# Nanobody mutations against an ABM domain-containing protein

The target is an ABM domain-containing protein from the Terrabacteria group.

Target sequence: MKFIQVMEFKSTIEEAQKGLEEYIEVAGSKTTARVVTICVDRDDPETIIQIIEFDSYESAMQNNELDETQESSSEHEENVGSVTFRNLDVAGVYEL

Starting nanobody, numbered sequentially rather than by an antibody scheme: EVQLVESGGGLVQAGGSLRLSCVASGIDVGETWIAWYRQPPGNERDWVATIEGDRIHYADSVKGRFTVSRDNAKNTLYLQMNSLEPEDTATYYCWDQRYRIWGQGTLVTVSS

In silico complex, binder last:
Amino acid sequence: MKFIQVMEFKSTIEEAQKGLEEYIEVAGSKTTARVVTICVDRDDPETIIQIIEFDSYESAMQNNELDETQESSSEHEENVGSVTFRNLDVAGVYEL
Amino acid sequence: EVQLVESGGGLVQAGGSLRLSCVASGIDVGETWIAWYRQPPGNERDWVATIEGDRIHYADSVKGRFTVSRDNAKNTLYLQMNSLEPEDTATYYCWDQRYRIWGQGTLVTVSS
Repeated sequence: MKFIQVMEFKSTIEEAQKGLEEYIEVAGSKTTARVVTICVDRDDPETIIQIIEFDSYESAMQNNELDETQESSSEHEENVGSVTFRNLDVAGVYEL
Repeated sequence: EVQLVESGGGLVQAGGSLRLSCVASGIDVGETWIAWYRQPPGNERDWVATIEGDRIHYADSVKGRFTVSRDNAKNTLYLQMNSLEPEDTATYYCWDQRYRIWGQGTLVTVSS
């Protein structure tokens, strides 16, 4: 079952994108994340939403095992503090 | 300040059992996503199990042998490990998703 993790945190979109791009460069093909969509709230430009797609819940947990993920996670926490997570099982995908 | 403190590790013979504890402070174990990971000697960390709310997930390698439970009154997460194998030898860590904090770890050695 596909799995989606949603991260919500306070930052600027520029800082958030820089952090994500650095992670992608360092992790490369090791990451089990398939797609990351990064958004800023239209009504609150300091609210960043990252939507991360994985092939499964286990795949997401394996991504957390990576040294590159742990290093990026530590730097992110130091910079922005706590993150609100939503951990979602994908019930279906519909193309319209 | 958020802290996670693991305990209960030790030496056990293959086929034996051991219960680990993870005591949390500064965070409520019932309101966060907490996981057990383990790091075998000289290897990378492996995910073991996660609890979020009333949902518990296990890695395939431990399903049927390990059980996670939670005592909200003691703010403590447990890992009951049964039918231990030498491959289960590792330092076991708690991890909290919200603050992405690791505990110090507790060593489990399973002898054949």

All structures and outcomes here are computed predictions that have not been checked by experiment.

## Round 1: Glu52Asp and Arg100Ser

In the starting design, our first reference, CDR2 residue Glu52 hydrogen-bonds to target Asn87. Arg100 in CDR3 hydrogen-bonds to target Ser73 and His76 and lies against His76 and Glu77. Shortening both is predicted to be harmful. The variant has no reliable pose, so lost reach is only a possible explanation.

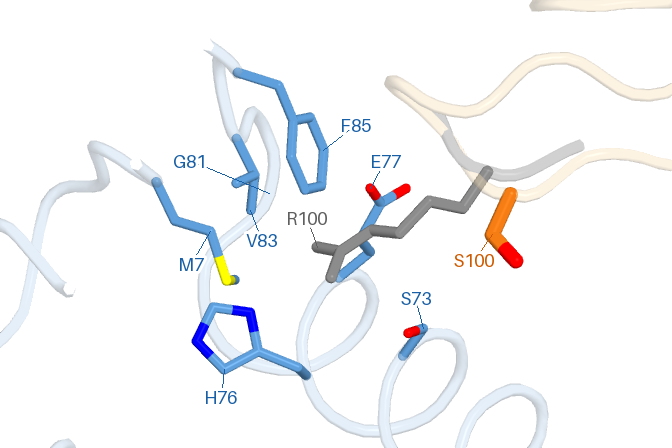
Arg100Ser near target Ser73, His76 and Glu77, with the old side chain gray, the new one orange and target residues blue. Only one of the repeated predictions is pictured each time, with dashes for its possible hydrogen bonds; the text goes by what most predictions agree on, which may be fewer bonds.

## Round 2: Thr50Lys and Trp95Phe

Thr50 in CDR2 touches and hydrogen-bonds to the target's helical Tyr57, while Trp95 in CDR3 rests against target Asn64. The pair comes out behind in the prediction. Its placement is uncertain, but lysine may be too long for the site, and phenylalanine offers less surface than tryptophan.

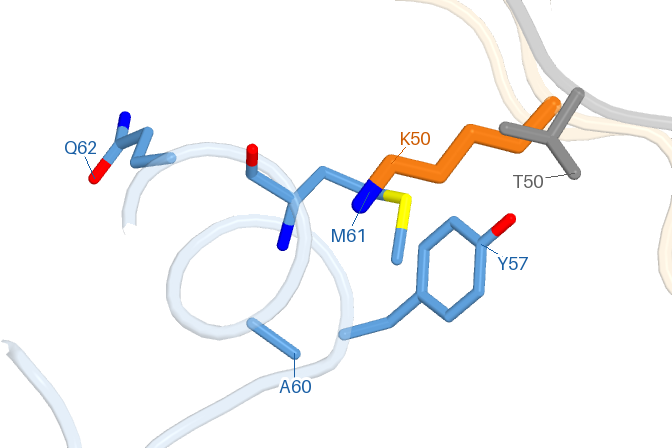
Thr50Lys near target Tyr57 and Met61, with the variant overlaid on the reference pose.

## Round 3: Thr50Ser and Gln97Leu

Thr50 again changes beside target Tyr57, this time with CDR3 residue Gln97, which contacts Phe85 and hydrogen-bonds to Asn87 on a target strand. The modelled interaction gets weaker, and no dependable pose emerges. Leucine cannot form glutamine's side-chain hydrogen bond, which may matter.

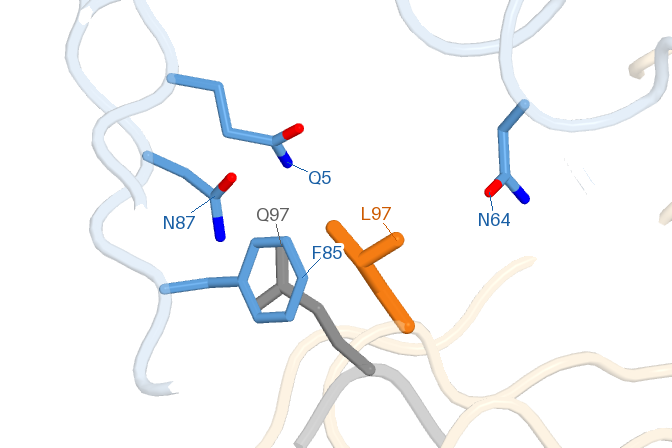
Gln97Leu beside target Phe85 and Asn87.

## Round 4: Thr50Ser and Arg98Gln

The same serine mutation beside target Tyr57 now accompanies a change at CDR3 residue Arg98, whose backbone hydrogen-bonds to that of target Val83. This pair is predicted to be helpful and becomes the reference.

Ser50 keeps the Tyr57 hydrogen bond with less bulk, while Gln98 only grazes target Ser82 and Val83. Binder Asp60 now sits near the like-charged target Glu58. Neither mutation can be credited alone, but serine's acceptance here casts suspicion on Gln97Leu in round 3.

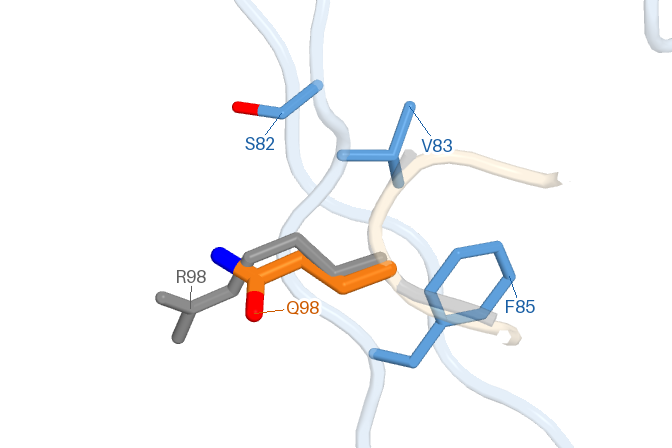
Arg98Gln beside target Ser82, Val83 and Phe85.

## Round 5: Gln98Glu and Arg100Gly

Gln98 lightly contacts the target loop at Ser82 and Val83. Arg100 now meets target Glu77 and Val83 and hydrogen-bonds to His76 and the Gly81 backbone. The mutations are predicted to destabilize the complex greatly, leaving no trustworthy pose. Removing arginine's side chain while adding negative charge plausibly suits this acidic target poorly.

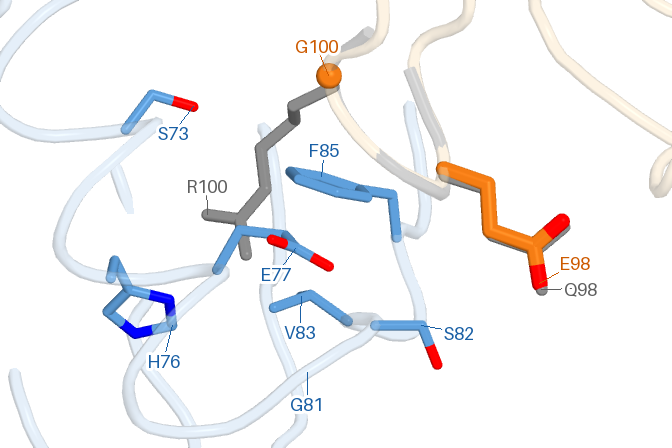
Arg100Gly and Gln98Glu, overlaid on the reference pose, near target His76, Glu77, Ser82 and Val83.

## Round 6: Trp33Leu and Ile34Met

In CDR1, Trp33 contacts target Phe3, Tyr57, Met61 and Asn87 and hydrogen-bonds to Tyr57; Ile34 has no persistent target contact. The variant comes out far ahead in the prediction and becomes the reference.

Leu33 retains just Met61. Binder Tyr37 gains contact with Met61, Gln98 with Ser82, and Tyr99 with Glu77, while Arg100 leaves Glu77 and Trp102 loses a hydrogen bond to Gln70. A smaller residue 33 may let the nanobody settle more comfortably, though Met34 could contribute from within the fold.

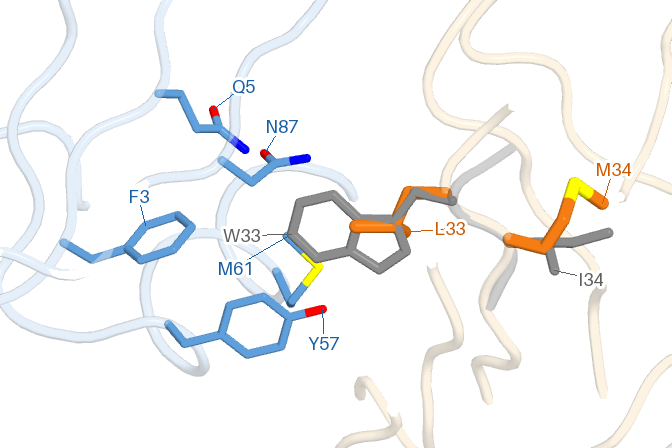
Trp33Leu and Ile34Met, with target Phe3, Tyr57, Met61 and Asn87.

## Round 7: Val29Ile and Tyr99Phe

Val29 in CDR1 makes no lasting target contact, whereas Tyr99 in CDR3 lies against target Glu77, Gly81 and Ser82. Together the mutations are predicted to be harmful. Phe99 keeps those neighbours and Ile29 gains none, but Arg100 loses target Val83. The missing hydroxyl may matter in these polar surroundings, though the contacts do not establish it.

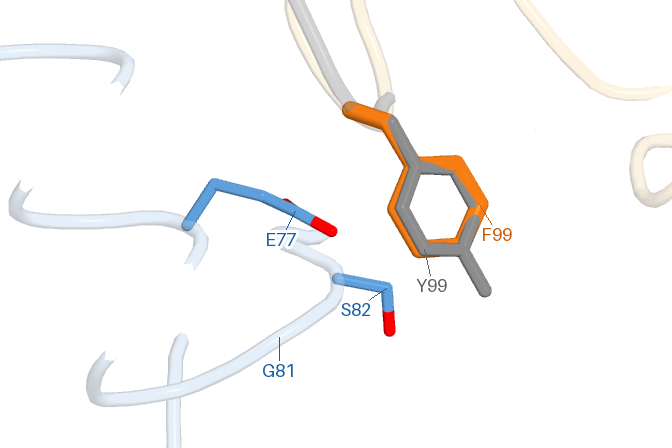
Tyr99Phe beside target Glu77, Gly81 and Ser82.

## Round 8: Ser50Ile and Arg55Ala

Both sites are in CDR2, where Ser50 hydrogen-bonds to target Tyr57 and Arg55 brushes target Asn87. The modelled interaction gets much weaker. Ile50 presses against Tyr57 and Met61 without the hydrogen bond, and Ala55 falls out of contact. Binder Trp47 also loses Tyr57, and Arg100 loses packing with His76, suggesting that bulk at position 50 shifts the wider interface.

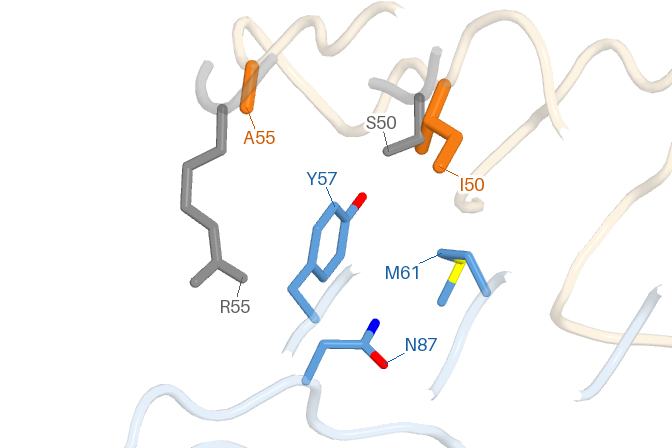
Ser50Ile and Arg55Ala with target Tyr57, Met61 and Asn87.

## Round 9: His57Ile and Tyr99His

The binder's His57, in CDR2, rests on the target's Tyr57, and Tyr99 meets target Glu77, Gly81 and Ser82. The pair is predicted to be harmless but no improvement, so the reference stays.

Ile57 still contacts Tyr57, and His99 hydrogen-bonds to Glu77 while touching Ser82. Binder Ser50 adds packing against Tyr57, and Arg55 forms a salt bridge with target Asp89. Both mutated sites seem to accept substitutes that keep their main partners.

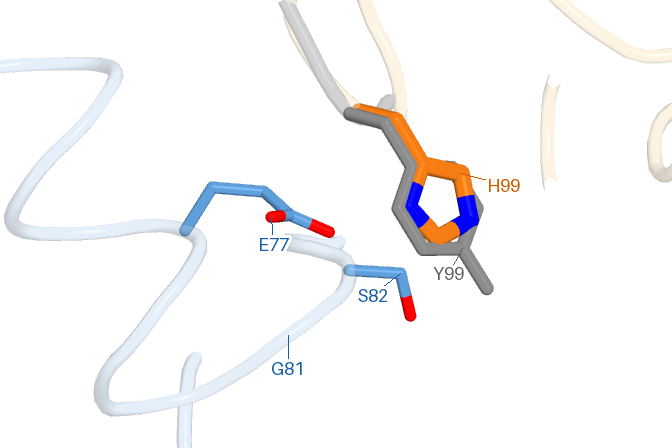
Tyr99His beside target Glu77, Gly81 and Ser82.

## Round 10: Arg55Ser and Arg100Lys

Arg55 skims target Asn87. Arg100 lies across target Ser73, His76, Val83 and Phe85, hydrogen-bonding to His76. This variant falls far behind in the prediction.

Ser55 has no steady partner, and Lys100 keeps only Ser73 and Phe85. Binder Tyr37 loses Glu65, and Gln98 loses Ser82 and its backbone-to-backbone bond with Val83. New hydrogen bonds, from Gln98 to the Val83 backbone and from the binder's Arg45 backbone to Gln62, evidently do not compensate. Lysine preserves charge, so arginine's flat, hydrogen-bonding guanidinium may be what counts.

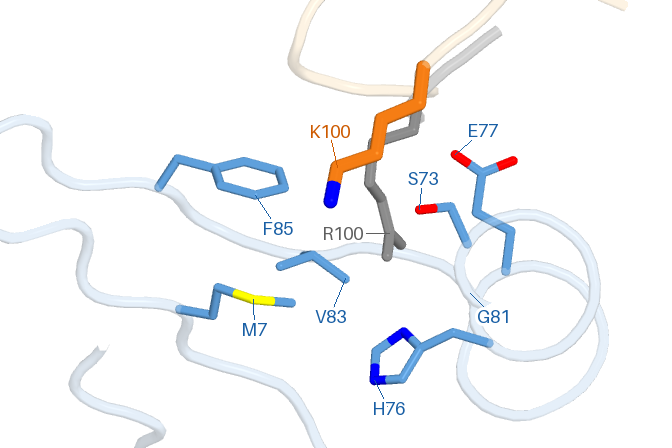
Arg100Lys among target Ser73, His76, Val83 and Phe85.

## Round 11: Arg55Ser and Tyr99Arg

Arg55, at the edge of target Asn87, again becomes serine, now alongside replacement of the tyrosine facing target Glu77, Gly81 and Ser82. The modelled interaction is about unchanged, and the reference stands. Ser55 remains out of contact, while Arg99 keeps tyrosine's neighbours and adds a salt bridge to Glu77. Unless that bridge masks a cost, Arg55Ser is tolerated, implicating Arg100Lys in round 10.

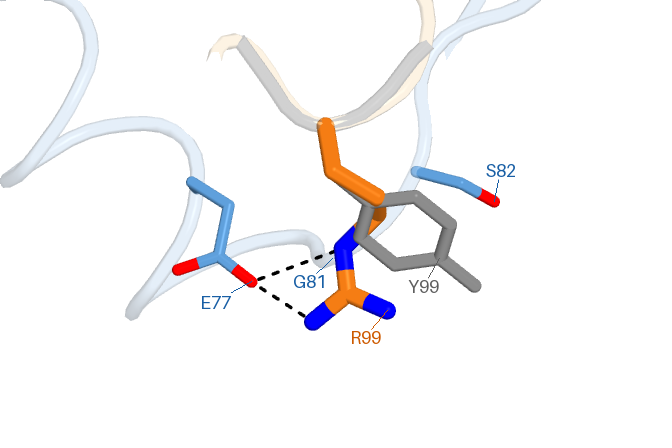
Tyr99Arg beside target Glu77, Gly81 and Ser82.

## Round 12: Leu33Ile and Ser50Leu

Leu33 contacts target Met61, and Ser50 hydrogen-bonds to Tyr57 on the same helix. The pair is predicted to destabilize the complex severely. No convincing pose is found, but leucine at 50 repeats round 8's exchange of a small hydroxyl for hydrophobic bulk. Isoleucine's branching at 33 might also interfere.

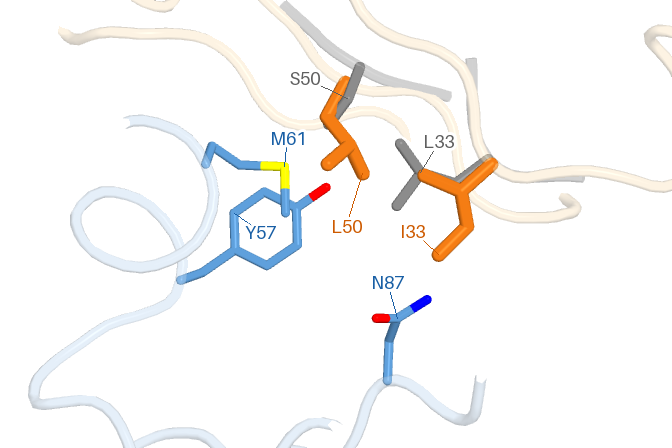
Leu33Ile and Ser50Leu, overlaid on the reference pose, near target Tyr57 and Met61.

## Round 13: Ser50Thr and Tyr99Phe

Ser50, bonded to target Tyr57, reverts to threonine, and Tyr99 loses its hydroxyl beside target Glu77, Gly81 and Ser82. The combination is predicted to be very harmful.

Thr50 keeps the hydrogen bond and adds packing with Tyr57 and Met61. Phe99 loses Gly81, and the binder's Arg45 backbone bonds to target Gln62. The setback exceeds that of round 7, which also had Phe99, suggesting that even an extra methyl crowds position 50.

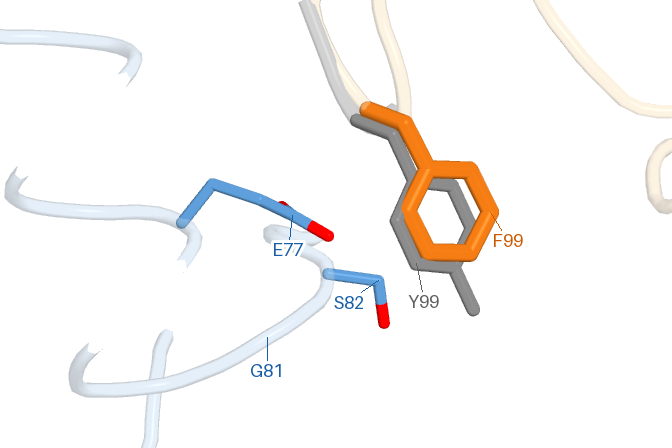
Tyr99Phe with target Glu77, Gly81 and Ser82.

## Round 14: Leu33Ala and Ser50Gly

These mutations trim the side chains that meet target Met61 and Tyr57, respectively. The variant comes out level in the prediction and is not carried forward. Ala33 only brushes target Asn87, Gly50 scarcely reaches Tyr57, and binder Tyr99 loses Glu77. The Ser50 hydrogen bond thus looks dispensable, with small size apparently mattering more.

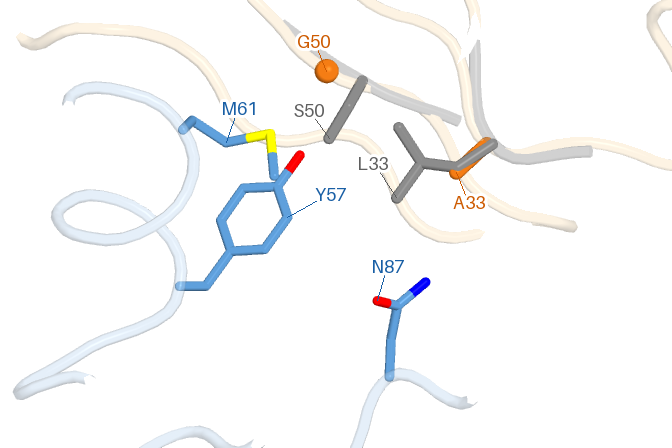
Leu33Ala and Ser50Gly with target Tyr57, Met61 and Asn87.

## Round 15: Leu33Met and Arg100Ser

Leu33 sits against target Met61, while Arg100 spans target Ser73, His76, Val83 and Phe85. The modelled interaction becomes far weaker. Met33 reaches Tyr57 as well as Met61, but Ser100 offers only a hydrogen bond to Ser73, and binder Gln98 loses Ser82. Vacating arginine's site is the likelier cause.

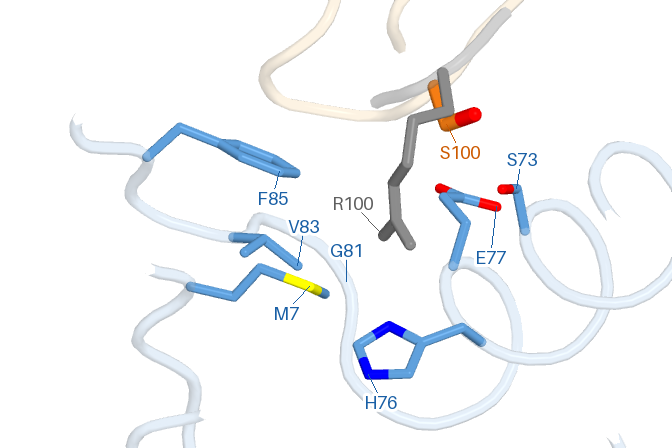
Arg100Ser among target Ser73, His76, Val83 and Phe85.

## Round 16: Gln97Trp and Arg100Met

Both original residues touch target Phe85, with Gln97 hydrogen-bonding to Asn87 and Arg100 to His76. Replacing them is predicted to be highly harmful, and the variant cannot be placed reliably. Methionine has length but lacks arginine's hydrogen-bond donors, and tryptophan may overfill glutamine's space.

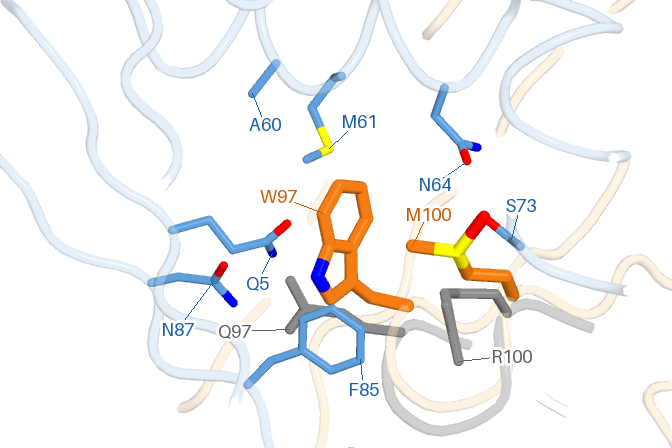
Arg100Met and Gln97Trp with target Asn64, Ser73, Phe85 and Asn87.

## Round 17: Tyr99Ile and Arg100Leu

Tyr99 covers target Glu77, Gly81 and Ser82, next to Arg100's site between His76 and Val83. The aliphatic pair comes out far behind in the prediction. Ile99 loses steady contact, Leu100 touches only target Ser73, and binder Gln98 loses Ser82 and its backbone bond to Val83. These shorter, nonpolar side chains seem unable to hold CDR3 against the target loop.

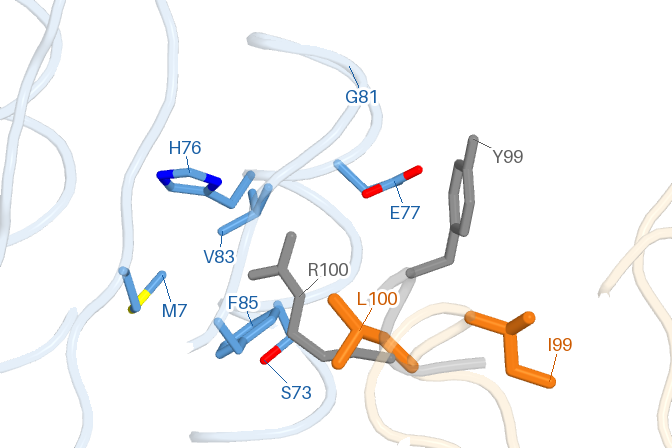
Arg100Leu and Tyr99Ile near target Ser73, His76, Glu77 and Val83.

## Round 18: Ser50Tyr and Arg100Val

Ser50 hydrogen-bonds to target Tyr57, and Arg100 to target His76. The mutations are predicted to destabilize the complex greatly. The pose is unresolved, but bulk at 50 and loss of arginine at 100 have each accompanied earlier setbacks.

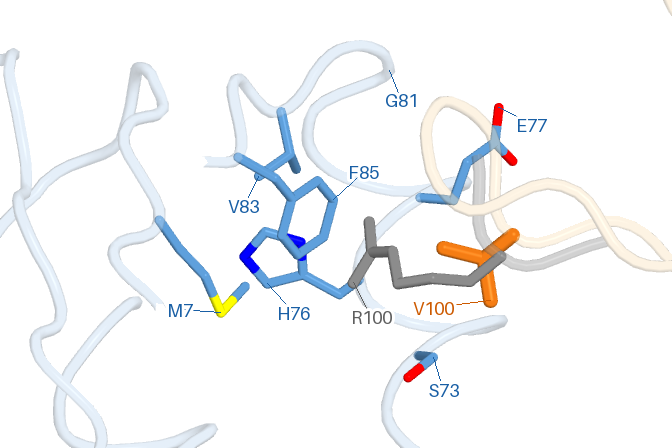
Arg100Val near target Ser73, His76, Val83 and Phe85.

## Round 19: Glu31Leu and Thr32Val

Neither CDR1 residue makes sustained contact with the target. The modelled interaction gets stronger, and this variant becomes the reference. Leu31 and Val32 also lack steady partners, so contacts do not explain the gain. A change in loop shape or removal of a negative charge near an acidic target might.

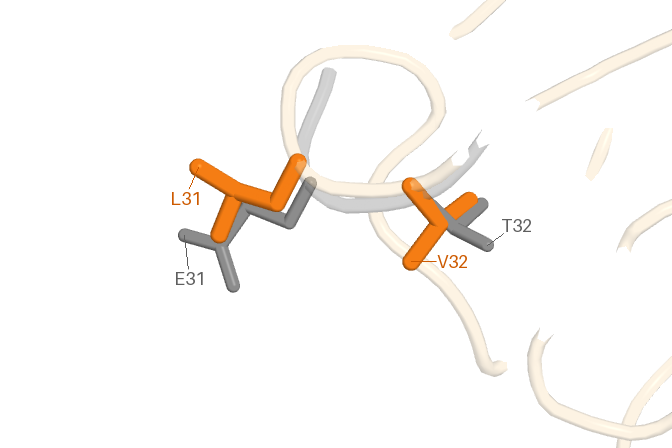
Glu31Leu and Thr32Val, with no target residue close enough to draw.

## The final design and what the target favors

The best design comes out far ahead of the start in the prediction, with a confidently modelled interface. It carries Glu31Leu, Thr32Val, Trp33Leu, Ile34Met, Thr50Ser and Arg98Gln.

Final sequence: EVQLVESGGGLVQAGGSLRLSCVASGIDVGLVLMAWYRQPPGNERDWVASIEGDRIHYADSVKGRFTVSRDNAKNTLYLQMNSLEPEDTATYYCWDQQYRIWGQGTLVTVSS

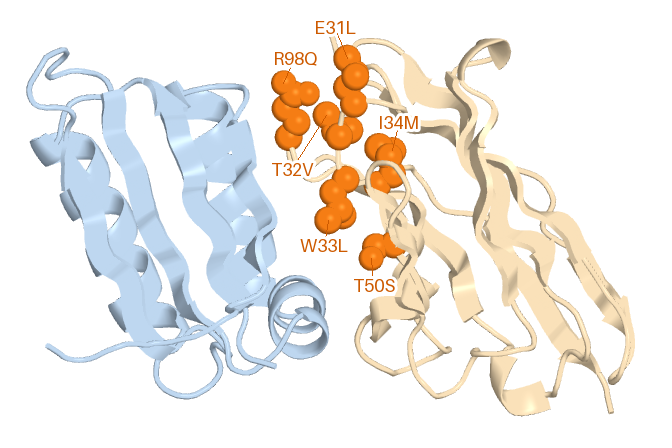
The final complex, with the target pale blue, the binder pale orange and mutated side chains as orange spheres.

Against the target helix bearing Tyr57 and Met61, the predictions favor modest side chains: leucine at binder position 33 and serine at 50, with alanine and glycine tolerated together. Avoid enlarging residue 50. Binder Tyr37, Trp47 and Trp95 supply aromatic packing from Tyr57 to Glu65, though only Trp95 was varied.

In CDR3, the predictions favor keeping Arg100, which lies across target Ser73, His76, Val83 and Phe85 and hydrogen-bonds to His76 and the Gly81 backbone. Every variant replacing it falls behind, even with lysine, although each carries a second mutation. Gln98 pairs its backbone with target Val83. Position 99, beside target Glu77, appears to suit polar tyrosine, histidine or arginine better than phenylalanine or isoleucine.

Along the target strand, the predictions favor retaining Gln97 and, more tentatively, Glu52 as hydrogen-bond partners for Asn87. Binder positions 55 and 57 look more permissive, despite Arg55's final salt bridge to target Asp89. Overall, the predictions favor leaving room at Tyr57 and preserving CDR3's polar contacts over adding hydrophobic bulk at either site.